# Designing a minibinder against an Acinetobacter plasmid stabilization system protein

Target sequence, which may be one domain of the protein: MKVIFTKQAENDLEQIADFIALDNPIRALSFIKELEQKSLAIADMPKAFPIVSELPELNIRRRVYQNYSIFFCIEVEGIFIVRILNSTMNYTALFES

Starting minibinder, 63 residues long: EILKELFRFLDRFFSDDPDLSERFLSIAKRILKIVRRRSSISSEDEESYEKIAKKLRRRLEKQ

The two are predicted to dock like this:
Amino acid sequence: MKVIFTKQAENDLEQIADFIALDNPIRALSFIKELEQKSLAIADMPKAFPIVSELPELNIRRRVYQNYSIFFCIEVEGIFIVRILNSTMNYTALFES
Amino acid sequence: EILKELFRFLDRFFSDDPDLSERFLSIAKRILKIVRRRSSISSEDEESYEKIAKKLRRRLEKQ
Repeated sequence: MKVIFTKQAENDLEQIADFIALDNPIRALSFIKELEQKSLAIADMPKAFPIVSELPELNIRRRVYQNYSIFFCIEVEGIFIVRILNSTMNYTALFES
Repeated sequence: EILKELFRFLDRFFSDDPDLSERFLSIAKRILKIVRRRSSISSEDEESYEKIAKKLRRRLEKQ
């Protein structure tokens, strides 16, 4: 099953990298690679990750890695990585606004 | 220093993972530029920067 990053998810990765690179550019690169790998591995068992309970009607699922949440949905075309956000963020507003 | 460590780190990625994604390479290019602008760059560091930047450009180009 194919994993597809949306433009928003790619921008999220850039912002995460920029933030970490303020103090540790090497860790920024290694962490982005880790997030990418965790995102790609969703295809192994996509339904193993829970639907976001606050937004059940959207069928968005979440995989947690360290301080970040990888939000994705399962479509006919493949698995779409829709956002990658800090786990403490109030993400419901981003999906509904 | 941080710039030389970054060059060594990227060089290992290019050697160890031939299938680096376009998105990773684009972010790596972005971070390399940020670090270069923040650093006092010697002739040696400038040569190393150009070597890495050339590798990034080649990977981002289609065959």

The site on the target is mostly helical. Leu13, Ala17, Ala21, Leu22, Pro25, Ile26, Leu29 and Ile32 provide a nonpolar surface, joined by Phe5 from a strand. Its polar residues are the acidic Glu10, Glu14, Asp18 and Glu36, along with Ser30 and Lys33. The binder meets this site with its first two helices and the loop between them.

All structures and binding outcomes here are computational estimates, and none has been measured. Each trial makes substitutions in the incumbent, the best binder design so far.

## 1. What does Phe13Gln do in the binder's first helix?

It greatly improves predicted binding and is carried forward. The phenylalanine lies against the target's Lys33, whereas glutamine forms a hydrogen bond with it. A polar amide plausibly suits the charged end of lysine better than a nonpolar ring does. Packing also shifts nearby, with the binder's Ala28 taking over from its Leu10 against target Leu29.

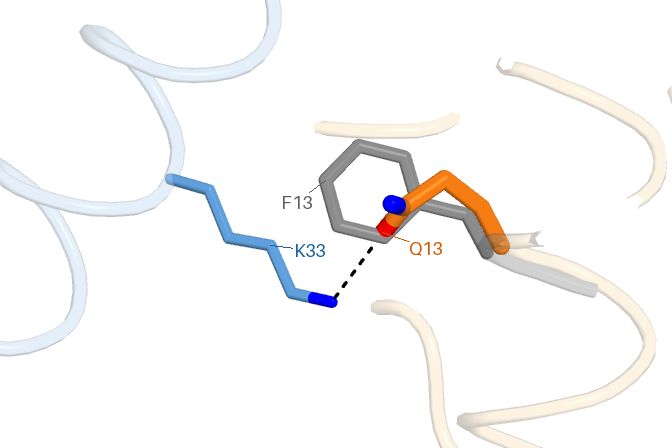
Phe13Gln is shown beside target Lys33, with the old side chain gray, the new one orange and the target blue. The close-ups each come from a single predicted structure, whose polar contacts are dashed; the discussion ignores those that don't recur across predictions.

## 2. How do Phe9Trp, Phe24Trp and Glu47Ala fare together?

Predicted binding is essentially unchanged, so the incumbent stays. In the first helix, Trp9 covers target Ile26, Leu29 and Ser30 just as phenylalanine does. In the second, Trp24 keeps the packing against target Leu29 and Lys33, reaches Ile32 and hydrogen bonds to the Leu29 backbone, which a phenylalanine ring cannot do. Position 47, in the third helix, has no lasting contact either way. The added contacts bring no net gain in this combination.

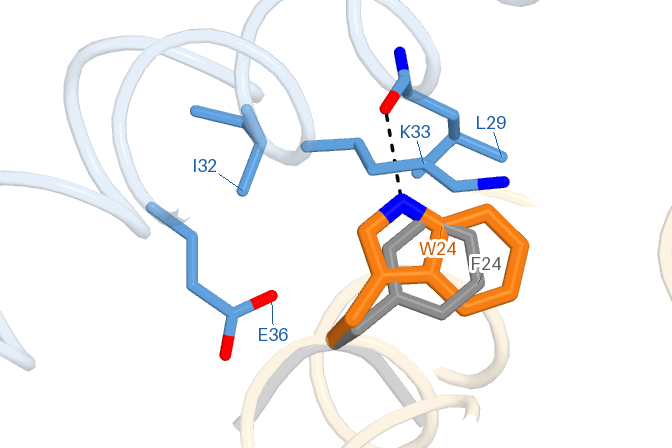
Phe24Trp is shown with target Leu29, Ile32, Lys33 and Glu36.

## 3. What comes of Ile2Met, Leu20Gln and Ala28Phe?

The calculation strongly disfavors the set. Met2 in the first helix still meets target Pro25 and Ile26, and Phe28 in the second still meets Leu29. In the loop, Gln20 turns a glancing contact with target Lys33 into a hydrogen bond, but the binder's Gln13 and Asp17 lose their bonds to that lysine. Its Arg23 also loses a salt bridge to target Glu10. Competition for the lysine or crowding at position 28 could be responsible.

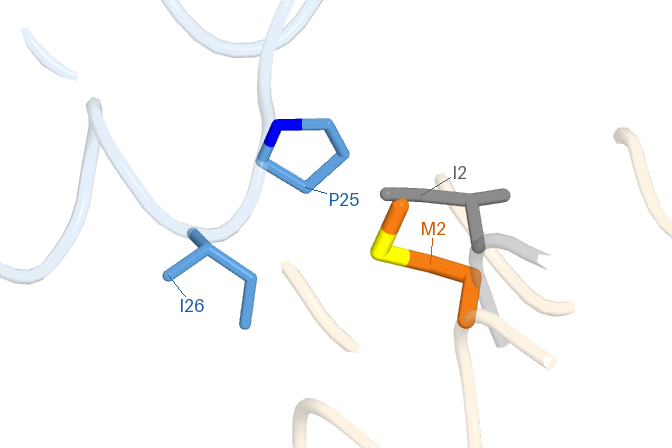
Ile2Met appears beside target Pro25 and Ile26.

## 4. What happens with Ile2Trp, Asp17Tyr and Ile31Phe?

Computed binding goes down sharply. Trp2 keeps target Pro25 but loses Ile26, and Tyr17 in the loop trades a salt bridge with target Lys33 for simple packing. In the second helix, Phe31 adds the target's Ala28 to isoleucine's contacts, while the neighboring Arg30 loses its salt bridge to target Glu14. Lost charge pairing and added bulk are both plausible costs, which this trial cannot separate.

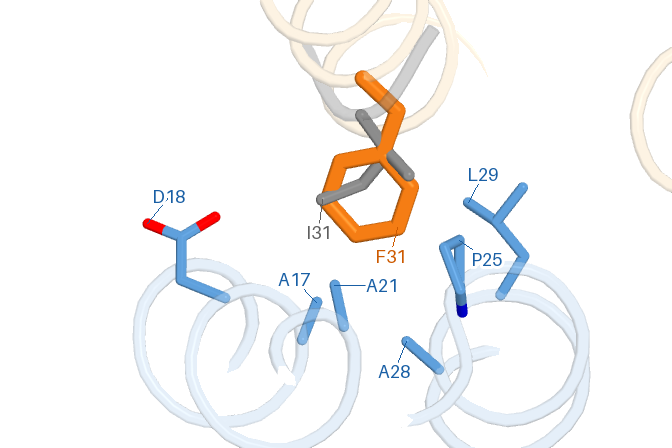
Ile31Phe is drawn among target Ala17, Asp18, Ala21, Pro25, Ala28 and Leu29.

## 5. How does the design respond to Leu10Phe, Phe24Met and Ile31Met?

It is predicted to bind far worse. In the incumbent, all three positions face target Leu29: Leu10 grazes it from the first helix, while Phe24 and Ile31 rest against it from the second. The variant cannot be placed reliably on the target, so there are no new contacts to explain the result.

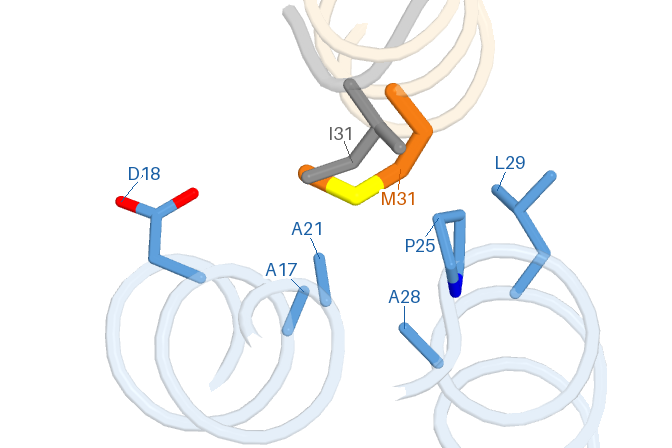
Ile31Met is shown with target residues including Ala17, Ala21, Pro25 and Leu29.

## 6. What is the effect of Leu6Arg, Leu10Glu and Ser21Tyr?

Predicted binding is greatly reduced, and the modelled complex is too uncertain to interpret. In the incumbent, the two first-helix leucines lie at the edge of the target's Ile26 and Leu29 patch, and Ser21 in the loop hydrogen bonds to target Glu36. Placing charges beside a nonpolar surface may be costly, as may replacing the small serine with a ring.

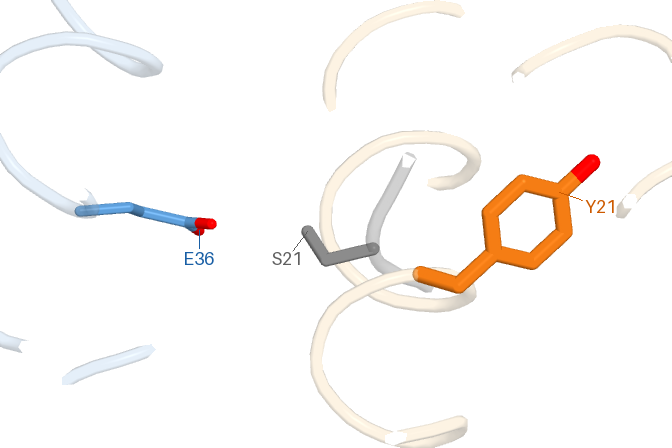
Ser21Tyr appears next to target Glu36.

## 7. Where do Leu20Asp, Ser21Met and Arg30Lys lead?

They lead to much worse predicted binding. Asp20 gains a salt bridge to target Lys33, and Met21 exchanges serine's hydrogen bond to target Glu36 for packing against Glu36 and Leu40. In the second helix, Lys30 preserves arginine's salt bridges to target Glu14 and Asp18 but lacks its packing against them. The lost hydrogen bond or packing may outweigh the new charge pair, though the contacts do not settle the cause.

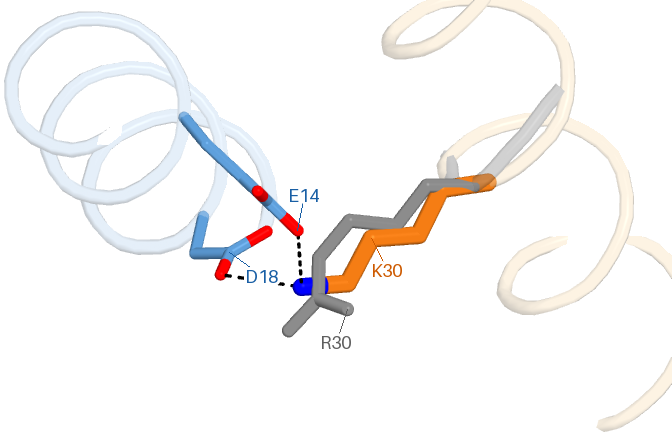
Arg30Lys is drawn with target Glu14 and Asp18.

## 8. What do Gln13Trp, Arg30Asn and Val35Phe do together?

The combination is heavily disfavored by the calculation. Trp13 spreads over target Leu29, Ser30 and Lys33 but gives up the hydrogen bond to the lysine. Phe35, in the second helix, adds target Ala21 to valine's contact with Pro25. The short, neutral Asn30 loses arginine's hold on target Glu14 and Asp18. Broader nonpolar contact seems a poor exchange for these polar interactions.

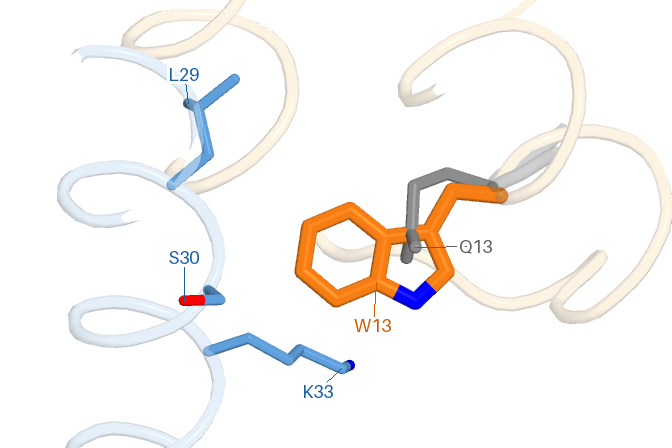
Gln13Trp is shown beside target Leu29, Ser30 and Lys33.

## 9. How do Leu6Ile, Arg23Ser and Arg38Ile compare with the incumbent?

Computed binding falls far below it. Ile6 sits more closely against target Pro25 and Ile26, while Ile38 in the second helix loses arginine's faint contacts around target Leu22. Earlier in that helix, Arg23 lies against target Phe5 and forms salt bridges to Glu10 and Glu36, acids that serine scarcely reaches. Losing this long, positive side chain is a likely cost, although it is not tested alone.

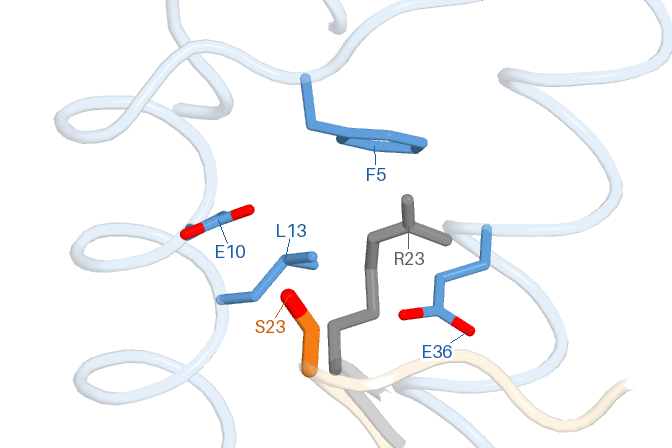
Arg23Ser appears with target Phe5, Glu10, Leu13 and Glu36.

## 10. What follows from Phe9Ile, Arg30Tyr and Ile34Met?

The design is predicted to bind much worse. Ile9 keeps target Ile26 but no longer spans Leu29 and Ser30. Tyr30 packs against and hydrogen bonds to target Asp18, without arginine's salt bridges to that residue and Glu14. In the second helix, Met34 rests on target Ala21, whereas isoleucine brushes Asp18. Reduced coverage at position 9 and lost charge at position 30 could each contribute.

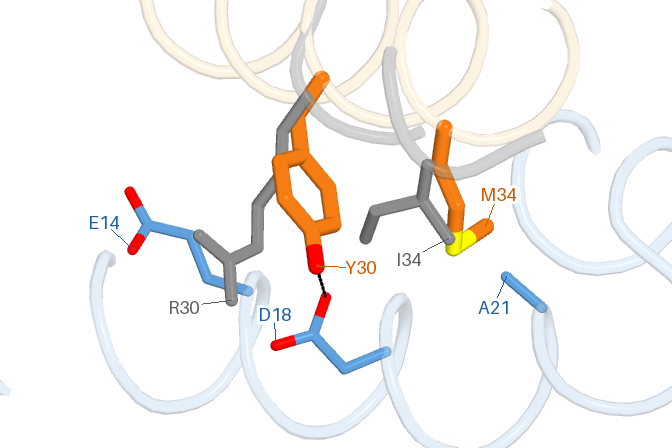
Arg30Tyr and Ile34Met are shown with target Glu14, Asp18 and Ala21.

## 11. What changes with Gln13Glu, Ile31Leu and Arg38Tyr?

Predicted binding is reduced. Glu13 converts the hydrogen bond with target Lys33 into a salt bridge, and Tyr38 finds no consistent partner. Leu31 retains target Ala21 and Leu29 but loses Ala17 and Pro25. Since leucine and isoleucine are the same size, the position of the branch may matter here, though the accompanying substitutions leave that uncertain.

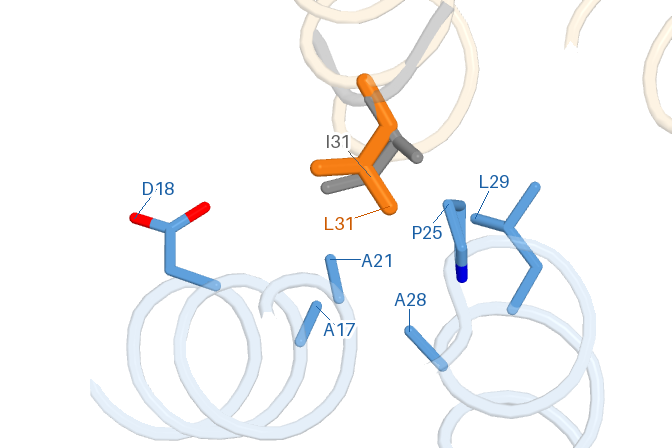
Ile31Leu is drawn with target residues including Ala17, Ala21, Pro25 and Leu29.

## 12. What does Ile31Trp do alone?

It sends computed binding steeply down. Isoleucine fits among target Ala17, Ala21, Pro25 and Leu29, while the tryptophan variant has no dependable modelled arrangement on the target. With only one substitution, the loss belongs to position 31. The likely reason is that the large, rigid ring does not fit where the helices meet.

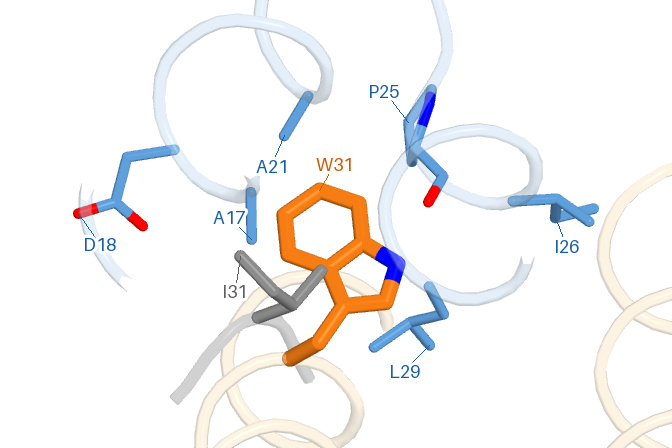
Ile31Trp appears among target Ala17, Asp18, Ala21, Pro25, Ile26 and Leu29.

## 13. How do Glu1Ser, Phe24Trp and Ile31Val fare together?

The design is predicted to bind better and becomes the incumbent. Trp24 again adds contact with target Ile32 and a hydrogen bond to the Leu29 backbone. Val31 releases target Ala17 but keeps Ala21, Pro25 and Leu29, and the terminal position 1 has no stable contact before or after. The binder's Ile34 and Arg38 settle against target Asp18 and Leu22, respectively.

Valine branches close to the backbone like isoleucine, and its smaller size may let the helix sit closer. No single substitution can take the credit, and Phe24Trp also appears in the neutral trial 2.

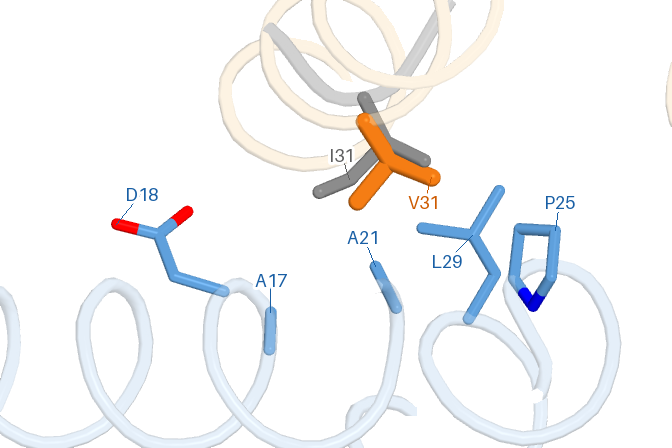
Ile31Val is shown with target Ala17, Asp18, Ala21, Pro25 and Leu29.

## 14. What comes of Glu5Asp, Phe9Trp and Asp11Glu in the first helix?

Predicted binding stays about level, and the incumbent is kept. Position 5 only skims target Ile26 with either acid, and position 11 has no regular contact. Trp9 adds target Ser30 to phenylalanine's contacts with Ile26 and Leu29. All three substitutions preserve the character of the side chain, which may explain why so little changes.

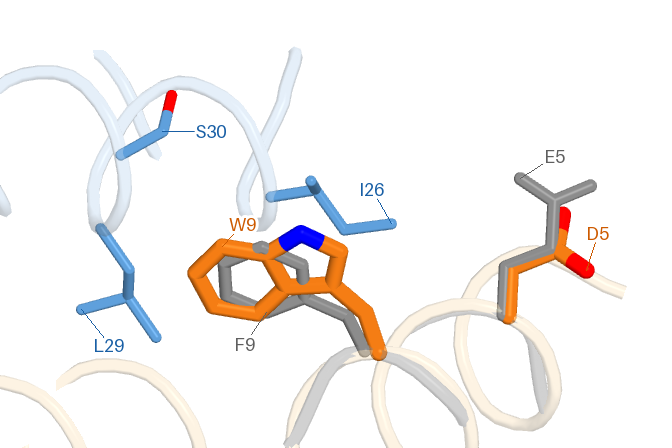
Phe9Trp and Glu5Asp are drawn beside target Ile26, Leu29 and Ser30.

## 15. What is the effect of Ala28Gln in the second helix?

The calculation disfavors it by a wide margin. Glutamine touches target Leu29 as alanine does, but the surrounding interface changes. The binder's Trp24 loses its hydrogen bond to the Leu29 backbone, its Asp17 loses the salt bridge to target Lys33, and its Arg23 stops packing against target Glu36. A longer side chain here probably pushes the binder out of its close fit.

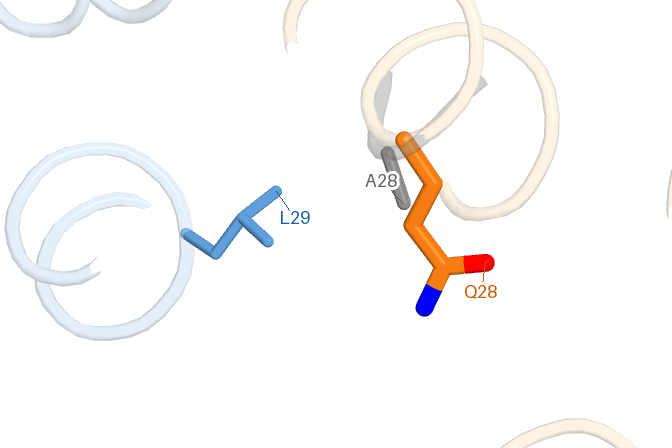
The binder's Ala28Gln appears beside target Leu29.

## 16. What happens with Phe9Trp, Phe14Leu and Ile34Asn?

Computed binding goes up, and all three are carried forward. Trp9 extends to target Ser30 while keeping Ile26 and Leu29. Position 14 in the first helix has no persistent contact with either side chain, and Asn34 only grazes target Asp18, where isoleucine packs. The binder's Leu6 gains target Pro25, and its Arg38 swaps packing against target Leu22 for a hydrogen bond to the Ala21 backbone.

Earlier sets containing Phe9Trp are neutral, so the gain may depend on the other substitutions or on the combination.

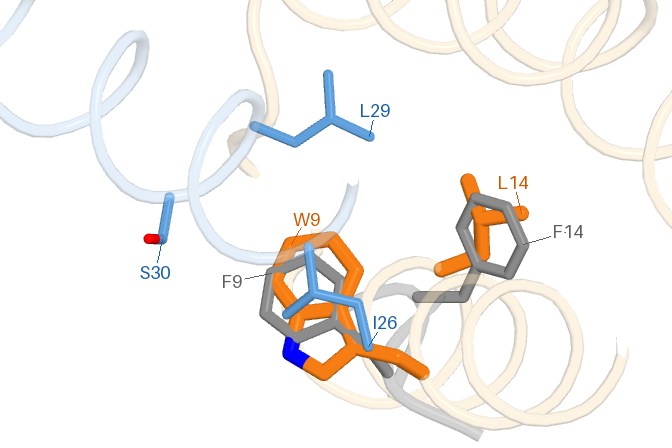
Phe9Trp and Phe14Leu are shown with target Ile26, Leu29 and Ser30.

## 17. How does the design respond to Ala28Ile?

It is predicted to bind far worse. Ile28 maintains the contact with target Leu29, but packing is lost along the binder's second helix: Arg23 with target Glu36, Ile27 with target Glu14, and Val31 with target Ala21. Polar glutamine and nonpolar isoleucine are each disfavored alone at this position, which points to size as the problem. The set containing Ala28Phe fits that reading too.

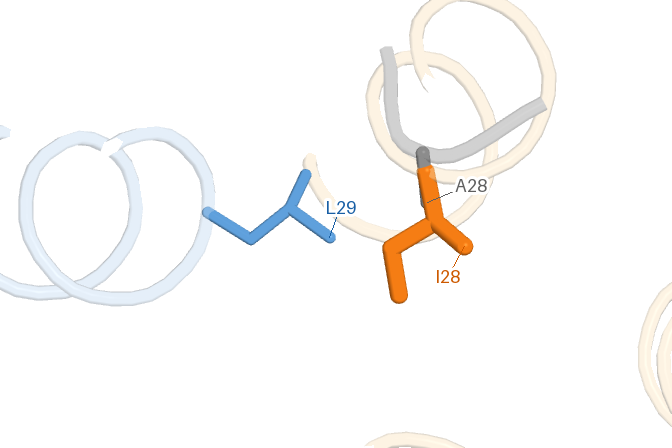
The binder's Ala28Ile is drawn next to target Leu29.

## 18. What does Asn34Lys do in the second helix?

It leaves predicted binding about the same and is not adopted. Lysine packs against target Asp18 and forms a salt bridge where asparagine makes only slight contact. Meanwhile the binder's Arg30 loses its packing against that aspartate. Another positive partner may add little to an acid that is already paired.

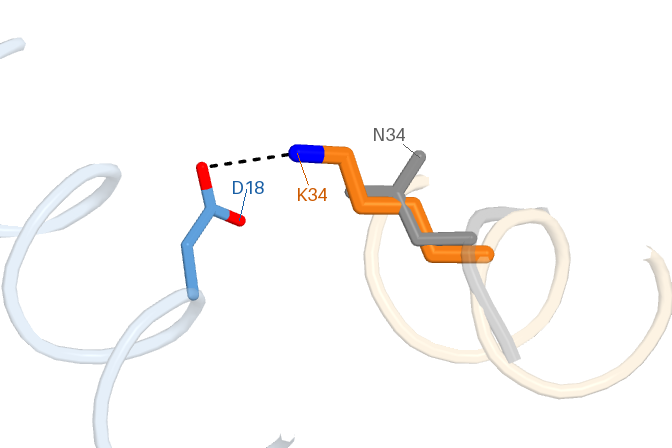
Asn34Lys is shown beside target Asp18.

## Which design comes out best?

The design from trial 16 is best overall and is predicted to bind far better than the start, with a confidently modelled interface. It carries Glu1Ser, Phe9Trp, Phe13Gln, Phe14Leu, Phe24Trp, Ile31Val and Ile34Asn.

Final sequence: SILKELFRWLDRQLSDDPDLSERWLSIAKRVLKNVRRRSSISSEDEESYEKIAKKLRRRLEKQ

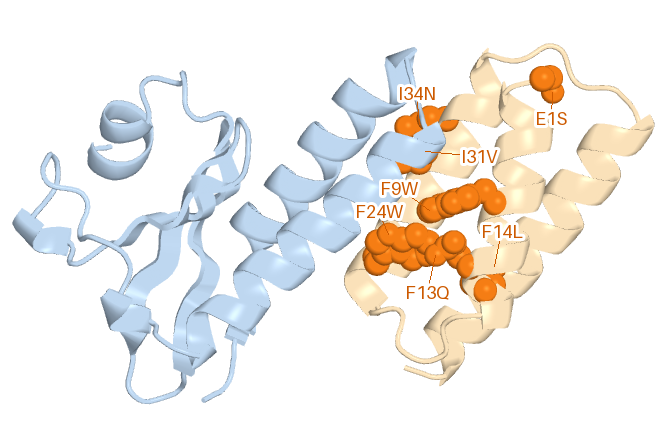
The whole final complex shows the target in pale blue and the binder in pale orange, with side chains that differ from the start as orange spheres.

## What does this target want from a binder?

The predictions favor a closely fitted nonpolar center over target Pro25, Ile26 and Leu29. Aromatic residues suit binder positions 9 and 24, with tryptophan at both in the best design, though neither is shown to help alone. The binder's Ile27 and Val35 extend the packing. Position 28 is best left as alanine, and position 31 favors a compact residue branched near the backbone, valine or isoleucine.

Around that center, the calculations favor polar partners for the target's charges. Glutamine at binder position 13, facing target Lys33, is the clearest single gain, and the binder's Asp17 pairs with the same lysine. The best design also keeps Ser21 and Arg23 against target Glu36, and Arg30 against target Glu14 and Asp18. Every set that replaces one of those last four binder residues is disfavored, although none is tested alone.

The predictions argue against enlarging position 28, putting a bulky ring at 31 and, less certainly, placing charges at 6 and 10. They give little reward for a new contact that comes at the expense of the fit around it.